Design review of a minibinder against bacterial Ferredoxin III

Target sequence: MITGLTKGGAEWTPQFATHLDQSKCIGCGRCYKVCPRNVLDLVERELDDDNDDEDDNMMVMSLANPADCIGCGSCGRVCPKDCYTYAPA

Starting binder sequence: PPSAAELKQMPYDERMAGAQEMLDEVKDVSPELGALQQDILDGYLEKAKGDKELQDLVKIAMDTHIDQMAKILQ

Here is the predicted structure of the unmutated complex.
């Protein structure tokens, strides 16, 4: 687990993206655009549901390479649907 | 260096310069945390280079980076 000390001596630990809730994701791509690494990939949803809104939200973000995450938190900052979970690595 | 609140009010170029000043102080506190924060800033700069629309989105996105640096300096 990566950790360091603040100027005042408190522990501070980087928080990394560990989970993306695809059921909340709308496929907007904002997080993909700002991610400074190659952590995310915009992909097509699995088509096994039979609802009638297929032409909307056909795309979903995938946490494709979570090991490349550097802990900036940008993806959560720009996500309109609060899809991301973060934790220390 | 500017405060986190001041940085969040700056246009992109000034924000990046001020973020680097703040980051230089982070490196004095913790070289390891500073290296991580430098990698983050460098990633934003490279990704948004020459792309004004992406720079606008990066300004919003980097609020968390700025807050991380401010926390490390407390």
């Amino acid at each position: 687990m990566i950790t360091g000390l603040t100027k005042g001596g408190a522990e501070w630990t980087p928080q990394f993206a560990t989970h993306l809730d695809q059921s909340k994701c709308i496929g907007c791509g904002r997080c993909y655009k700002v991610c400074p690494r190659n952590v995310l990939d915009l992909v097509e949803r699995e088509l096994d549901d039979d609802n009638d809104d297929e032409d909307d939200n056909m795309m979903v973000m995938s946490l494709a390479n979570p090991a490349d995450c550097i802990g900036c938190g940008s993806c959560g900052r720009v996500c309109p649907k609060d899809c991301y979970t973060y934790a220390p690595a | 260096p500017p405060s986190a609140a001041e940085l969040k009010q700056m246009p992109y170029d000034e924000r990046m310069a001020g973020a680097q000043e703040m980051l230089d102080e982070v490196k004095d506190v913790s070289p390891e945390l500073g290296a991580l924060q430098q990698d983050i800033l460098d990633g934003y700069l490279e990704k948004a280079k020459g792309d004004k629309e992406l720079q606008d989105l990066v300004k919003i996105a980097m609020d968390t980076h700025i807050d991380q640096m401010a926390k490390i300096l407390q």

Nothing was measured; every structure and every effect on binding was computed.

1. With D63E, the binder's predicted hold on the target tightened. Asp63, in binder helix 4, already formed a salt bridge with target Arg77, and Glu63 kept it. The extra methylene may have let the carboxylate meet the arginine with less strain. This candidate became the working design.

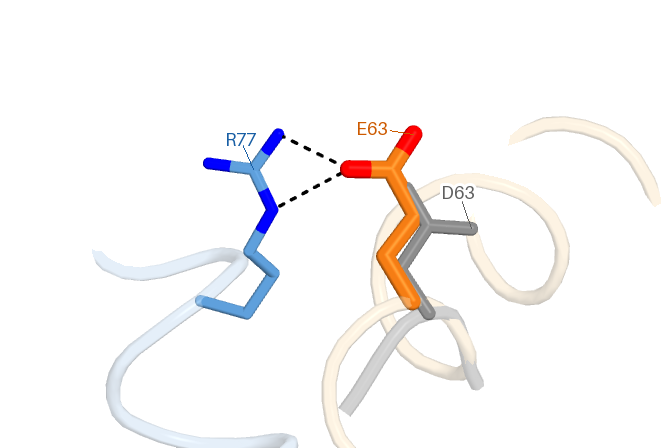
D63E beside target Arg77, with the old side chain gray, the new one orange and the target blue. Only one of the repeated predictions is pictured each time, with dashes for its possible hydrogen bonds; the text goes by what most predictions agree on, which may be fewer bonds.

2. If tested, a candidate with D39E, G43S and V58L was expected to trail the working design. In binder helix 3, Glu39 kept the salt bridge to target Arg37 and reached target Ile70, while Ser43 settled against target Pro36. In helix 4, Leu58 met target Val34. However, binder Leu36 left target Pro14 and binder Leu54 left target Lys33, so the added bulk may have displaced existing contacts. The edits were dropped.

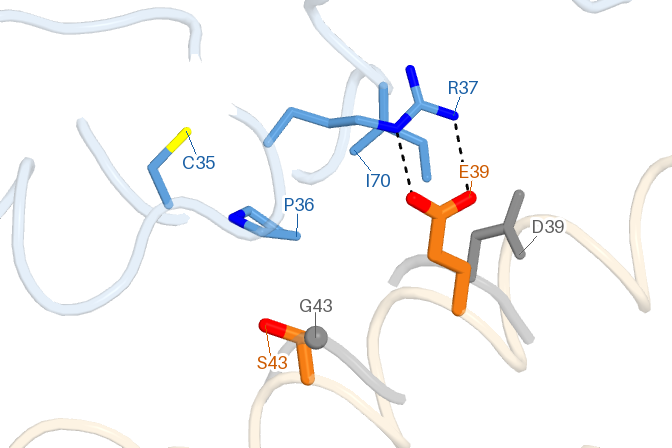
D39E and G43S with target Cys35, Pro36, Arg37 and Ile70.

3. L36M and L57N together made the binder bind worse in the prediction. In helix 3, Met36 kept target Pro14 but exchanged target Ile2 and Ile70 for Trp12 and Gly71. In helix 4, Leu57 had covered target Arg30, Lys33, Val34 and Val78, whereas Asn57 only grazed Lys33 and Val34. A polar amide probably suited those valines poorly, though its effect was not isolated. Neither edit was kept.

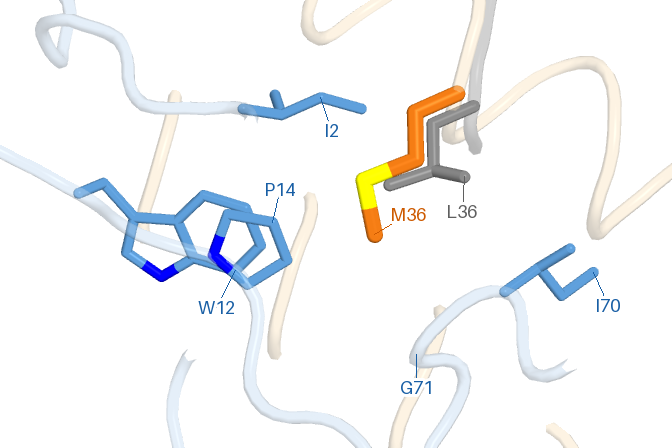
L36M among target Ile2, Trp12, Pro14, Ile70 and Gly71.

4. For the E63P candidate, binding was predicted to deteriorate. Binder Pro63 still lay against target Arg77 but could not pair with its charge, and nearby binder Ala61 lost its contact with target Val34 and its backbone hydrogen bond to target Ser74. Proline, lacking an amide hydrogen, may also have distorted helix 4. Glu63 stayed.

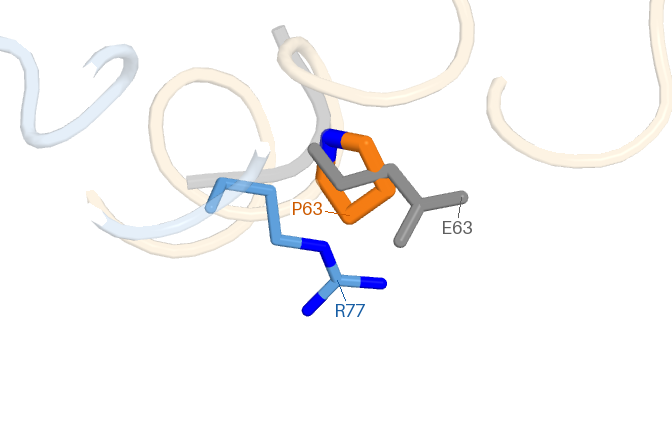
E63P next to target Arg77.

5. Following L33V, the modelled complex showed impaired binding. Leu33, in binder helix 3, had spanned target Gly4 and Trp12; Val33 reached only the tryptophan, and binder Lys71 lost contact with that residue. Glycine leaves its backbone exposed, and leucine seemed to have the shape to lie against it. The leucine was retained.

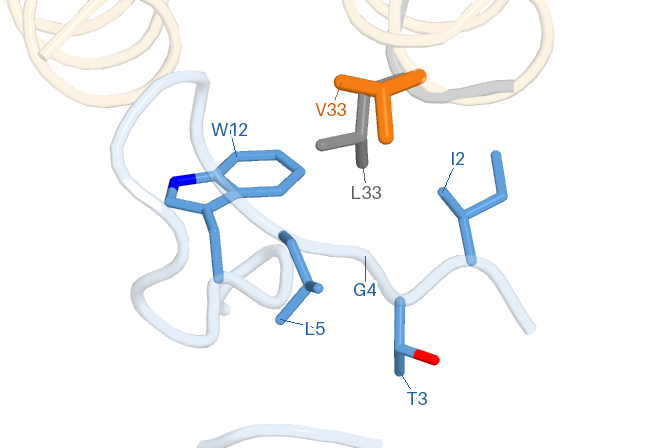
L33V with target Ile2, Thr3, Gly4, Leu5 and Trp12.

6. Between the working design and the G43R candidate, the better predicted binder was the working design. Gly43, in binder helix 3, had only skimmed target Pro36. Arg43 rested on that proline and hydrogen-bonded to its backbone, but also pressed against target Arg37, while binder Ala61 lost its hydrogen bond to target Ser74. Repulsion between the arginines plausibly outweighed the added contact.

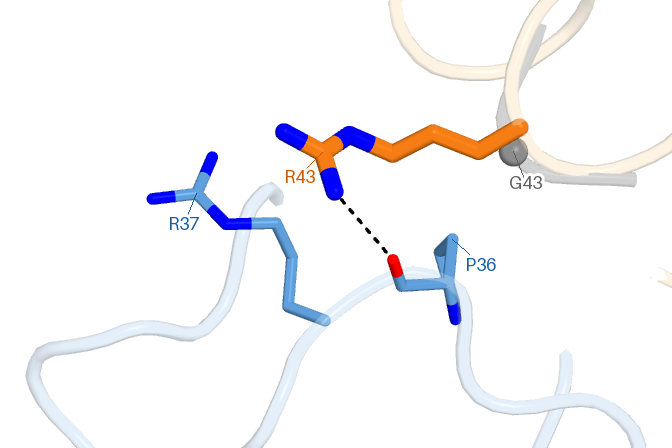
G43R beside target Pro36 and Arg37.

7. With L33Y, Y44W and E63Q, the computed hold on the target loosened sharply. Binder Tyr33 kept target Trp12 but missed Gly4. In helix 3, Trp44 gave up the tyrosine's hydrogen bond to target Ser74 for packing and a backbone hydrogen bond at target Val34. Neutral Gln63 had no stable partner in place of target Arg77, and binder Ile40 came off target Cys72. Any of these changes could have contributed, and the set was discarded.

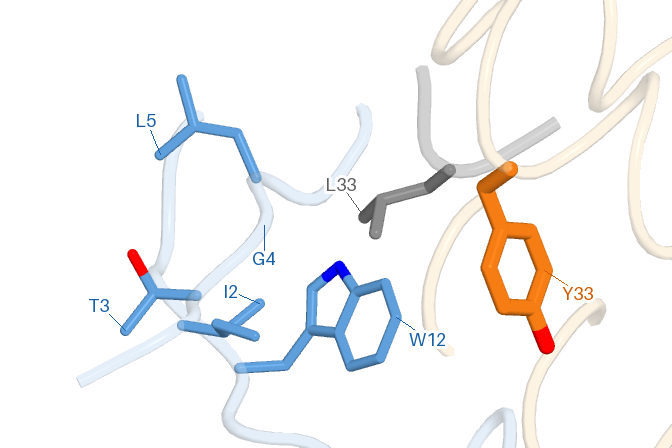
L33Y with target Ile2 through Leu5 and Trp12.

8. A candidate carrying V58A, E63D and Q68R, all in helix 4, was expected to come out far behind the working design. Binder Ala58 lost a faint contact with target Val34. Asp63 still paired with target Arg77 but reversed the earlier favorable edit. Binder Arg68 preserved the glutamine's hydrogen bonds to the backbone of target Gly71 and Cys72, yet leaned on Cys72 instead of Trp12. Binder Leu33, Leu36 and Leu57 also shed contacts, suggesting a wider shift. None of the edits was adopted.

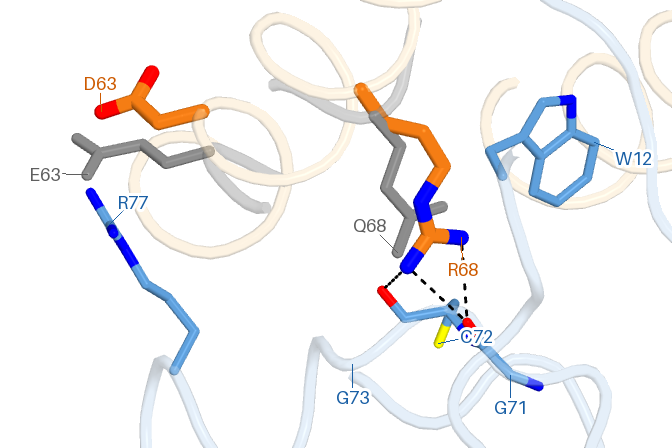
Q68R and E63D with target Trp12, Gly71, Cys72, Gly73 and Arg77.

9. D39V left the binder's predicted binding about the same. Binder Asp39 had formed a salt bridge with target Arg37, while Val39 made a nonpolar contact with target Ile70. Either the new packing compensated or the charge pair had been worth little. The working design kept Asp39.

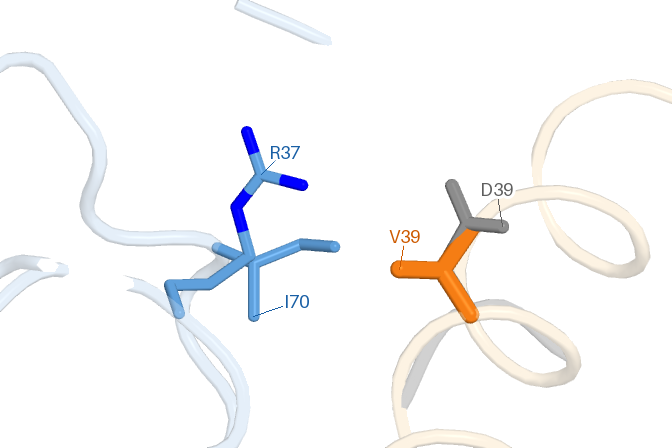
D39V with target Arg37 and Ile70.

10. For the candidate with Q37I and T64F, computed binding deteriorated greatly. In helix 3, Ile37 lost the glutamine's marginal contact with target Trp12. In helix 4, Phe64 lay across target Cys72, Gly73 and Arg77 but lacked the hydroxyl with which threonine had bonded to the Cys72 backbone. Binder Val29, Leu33 and Leu36 parted from target Thr6, Gly4 and Pro14, respectively. The ring may have propped the surfaces apart, although the edits were not separated. Both were dropped.

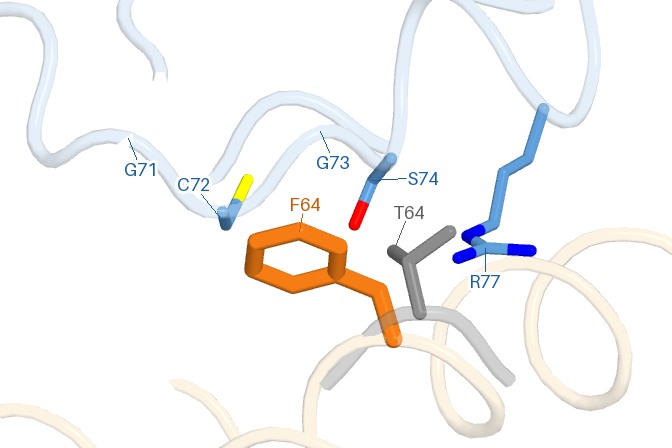
T64F with target Gly71 through Ser74 and Arg77.

11. Following D39E and A61G, the complex showed improved predicted binding. Binder Glu39 maintained the salt bridge with target Arg37. In helix 4, Gly61 surrendered alanine's packing against target Val34 and Ser74 and its backbone hydrogen bond to Ser74. Binder Tyr44 gained target Pro36 and binder Ile60 gained target Val78, although binder Thr64 lost its hydrogen bond to target Cys72. Removing the methyl perhaps let the helices settle differently, but neither edit could be credited alone. Both entered the working design.

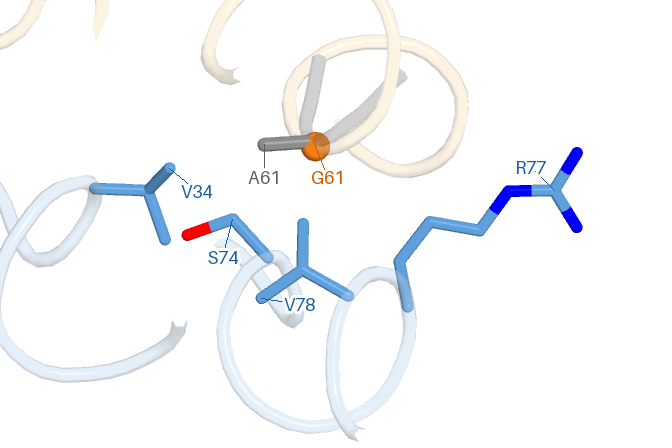
A61G with target Val34, Ser74, Arg77 and Val78.

12. Of the working design and the V29L candidate, the working design was by far the better predicted binder. Leu29, in binder helix 2, touched target Thr6 and Lys7 just as valine had, so the local contacts did not explain the drop. Elsewhere, binder Glu25 gained a salt bridge to target Lys7, but binder Leu33 left target Gly4 and binder Lys47 lost its hydrogen bond to target Tyr32. The longer side chain may have tilted the binder.

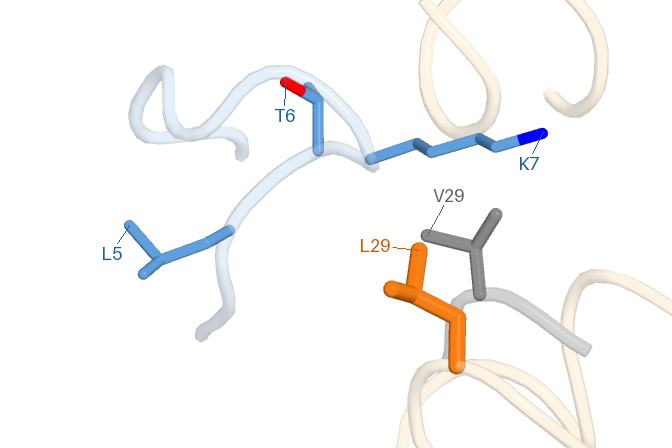
V29L beside target Leu5, Thr6 and Lys7.

13. With E39Q, L54D and Q74R, the binder's modelled grip loosened. Binder Gln39 traded the salt bridge at target Arg37 for contact with target Ile70. In helix 4, Asp54 scarcely reached target Lys33, where leucine had packed, and formed no salt bridge despite its opposite charge. The binder's terminal Arg74 kept the main-chain hydrogen bond to target Gly8. Binder Glu63 also separated from target Arg77, which may have added to the cost. The edits were set aside.

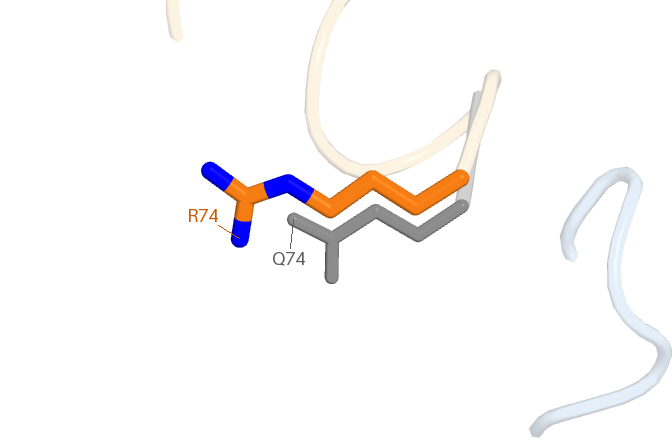
Q74R, with no target residue near enough to be drawn.

14. If tested, the combination of K47R, K71I and I72V was expected to fall behind the working design. Lys47, in binder helix 3, had hydrogen-bonded to the backbone of target Tyr32 and Cys35 and rested on Lys33; Arg47 retained only the Cys35 bond. In helix 4, Ile71 and Val72 still touched target Trp12, and Val72 kept the main-chain bond to target Lys7. A poorer fit of the broad guanidinium group was one possible cause. Nothing was carried forward.

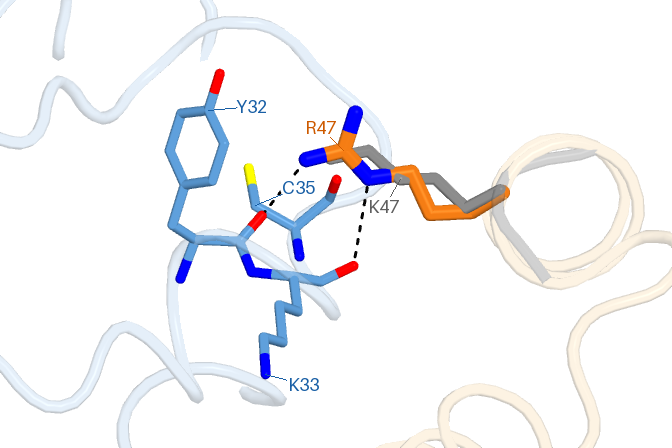
K47R with target Tyr32, Lys33 and Cys35.

15. I60E and T64E made no appreciable difference to predicted binding. These helix 4 positions kept their respective contacts with target Val78 and Gly73, while Glu60 added a salt bridge to target Arg30 and Glu64 another to target Arg77. The cost of stripping water from the carboxylates may have cancelled the attraction. The working design was left as it was.

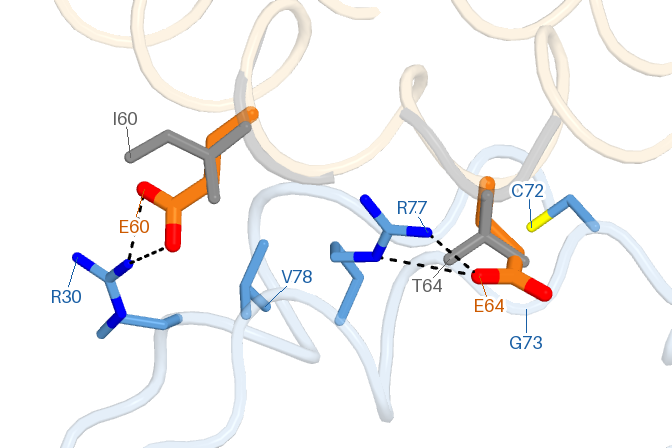
T64E and I60E with target Arg30, Cys72, Gly73, Arg77 and Val78.

16. For the candidate with I60V, E63G and Q74K, binding was predicted to weaken. The shorter binder Val60 only brushed target Val78, and binder Gly63 lost both packing and charge pairing with target Arg77. Binder Lys74 preserved the main-chain bond to target Gly8. Binder Thr64 gained hydrogen bonds to the backbone of target Cys72 and Ser74, apparently too little to make up for the trimmed side chains. The edits were not kept.

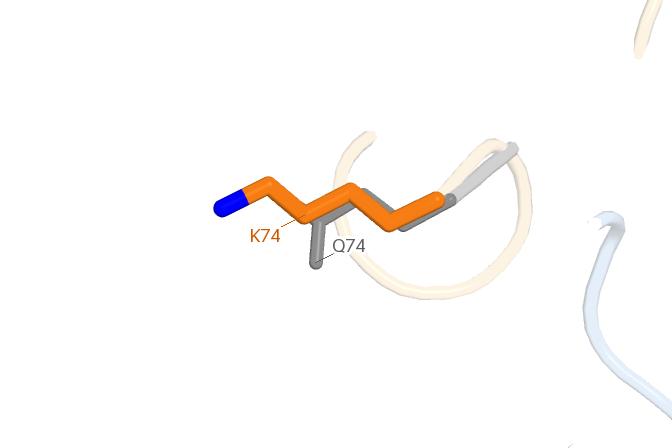
Q74K, without any target residue within drawing range.

17. Following L73I, the complex showed poorer computed binding. Near the end of binder helix 4, leucine and isoleucine alike made only glancing contact with target Lys7, so the contacts offered no explanation. Beta-branched isoleucine favors helices less and might have unsettled this segment. Leu73 stayed.

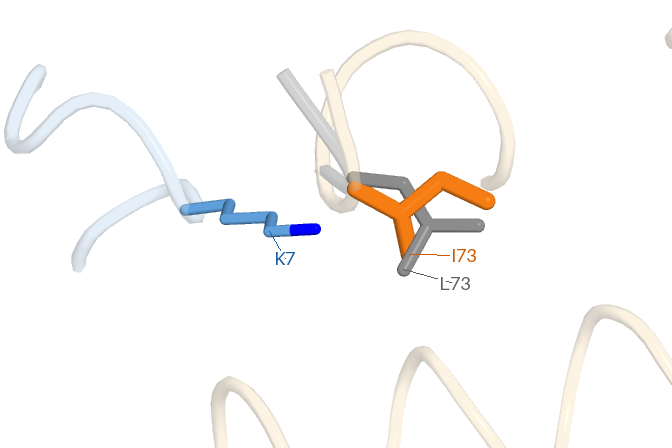
L73I near target Lys7.

18. Between the working design and a candidate with Y44F, L57M and K71A, the better predicted binder was the candidate. Binder Phe44 kept target Pro36 and Ser74 and added Cys72, suggesting that a ring without a hydroxyl suited this spot. Flexible binder Met57 stayed on target Arg30, Val34 and Val78 while releasing Lys33. Binder Ala71 largely withdrew from target Trp12. The gain could not be assigned to any one edit, and all were carried forward.

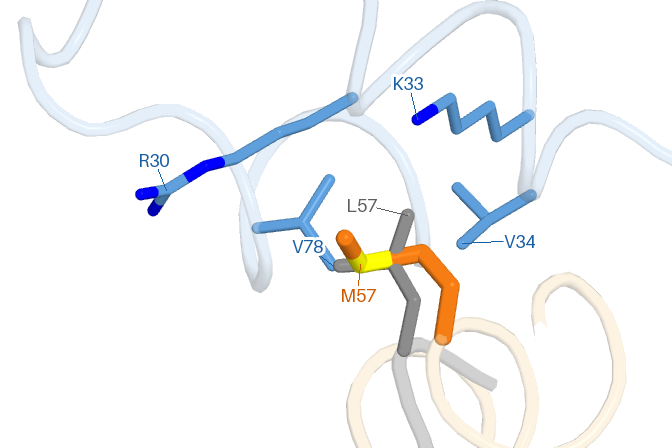
L57M with target Arg30, Lys33, Val34 and Val78.

Candidate 18 was the best design overall. It carried D39E, Y44F, L57M, A61G, D63E and K71A, had a confidently modelled interface, and was predicted to bind far better than the starting design.

Final binder sequence: PPSAAELKQMPYDERMAGAQEMLDEVKDVSPELGALQQEILDGFLEKAKGDKELQDMVKIGMETHIDQMAAILQ

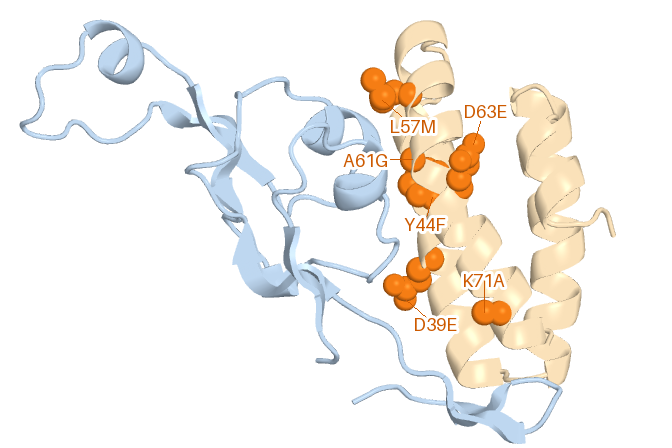
The final complex, with the target pale blue, the binder pale orange and side chains that differ from the start as orange spheres.

The predictions favored a closely fitted nonpolar face, with binder Val29 on target Thr6 and Lys7, binder Leu33 on target Gly4, Trp12 and Pro14, and binder Leu36 and Ile40 around target Ile70. The Leu33 contact with Gly4 disappeared in every large setback. That face continued through binder Phe44 at target Pro36 and Cys72, and binder Leu54, Met57 and Ile60 over target Lys33, Val34 and Val78, with glycine accommodated at binder position 61.

Among polar contacts, they favored binder Glu63 facing target Arg77, which binder Thr64 and Asp67 also engaged in the final model. Binder Lys47 and Gln68 supplied side-chain hydrogen bonds to the target backbone, and binder Ile72 and Gln74 supplied main-chain ones. Binder position 39 accepted either an acid or valine.

On single edits, the predictions argued against arginine at binder position 43 beside target Arg37, proline at 63, leucine at 29, valine at 33 and isoleucine at 73. Less certainly, from combined edits, they disfavored polar residues at binder positions 54 and 57, arginine at 47 or 68, and bulkier aromatics at 44 or 64. Extra salt bridges alone brought no predicted gain, so preserving the fit appeared to matter more than adding charge.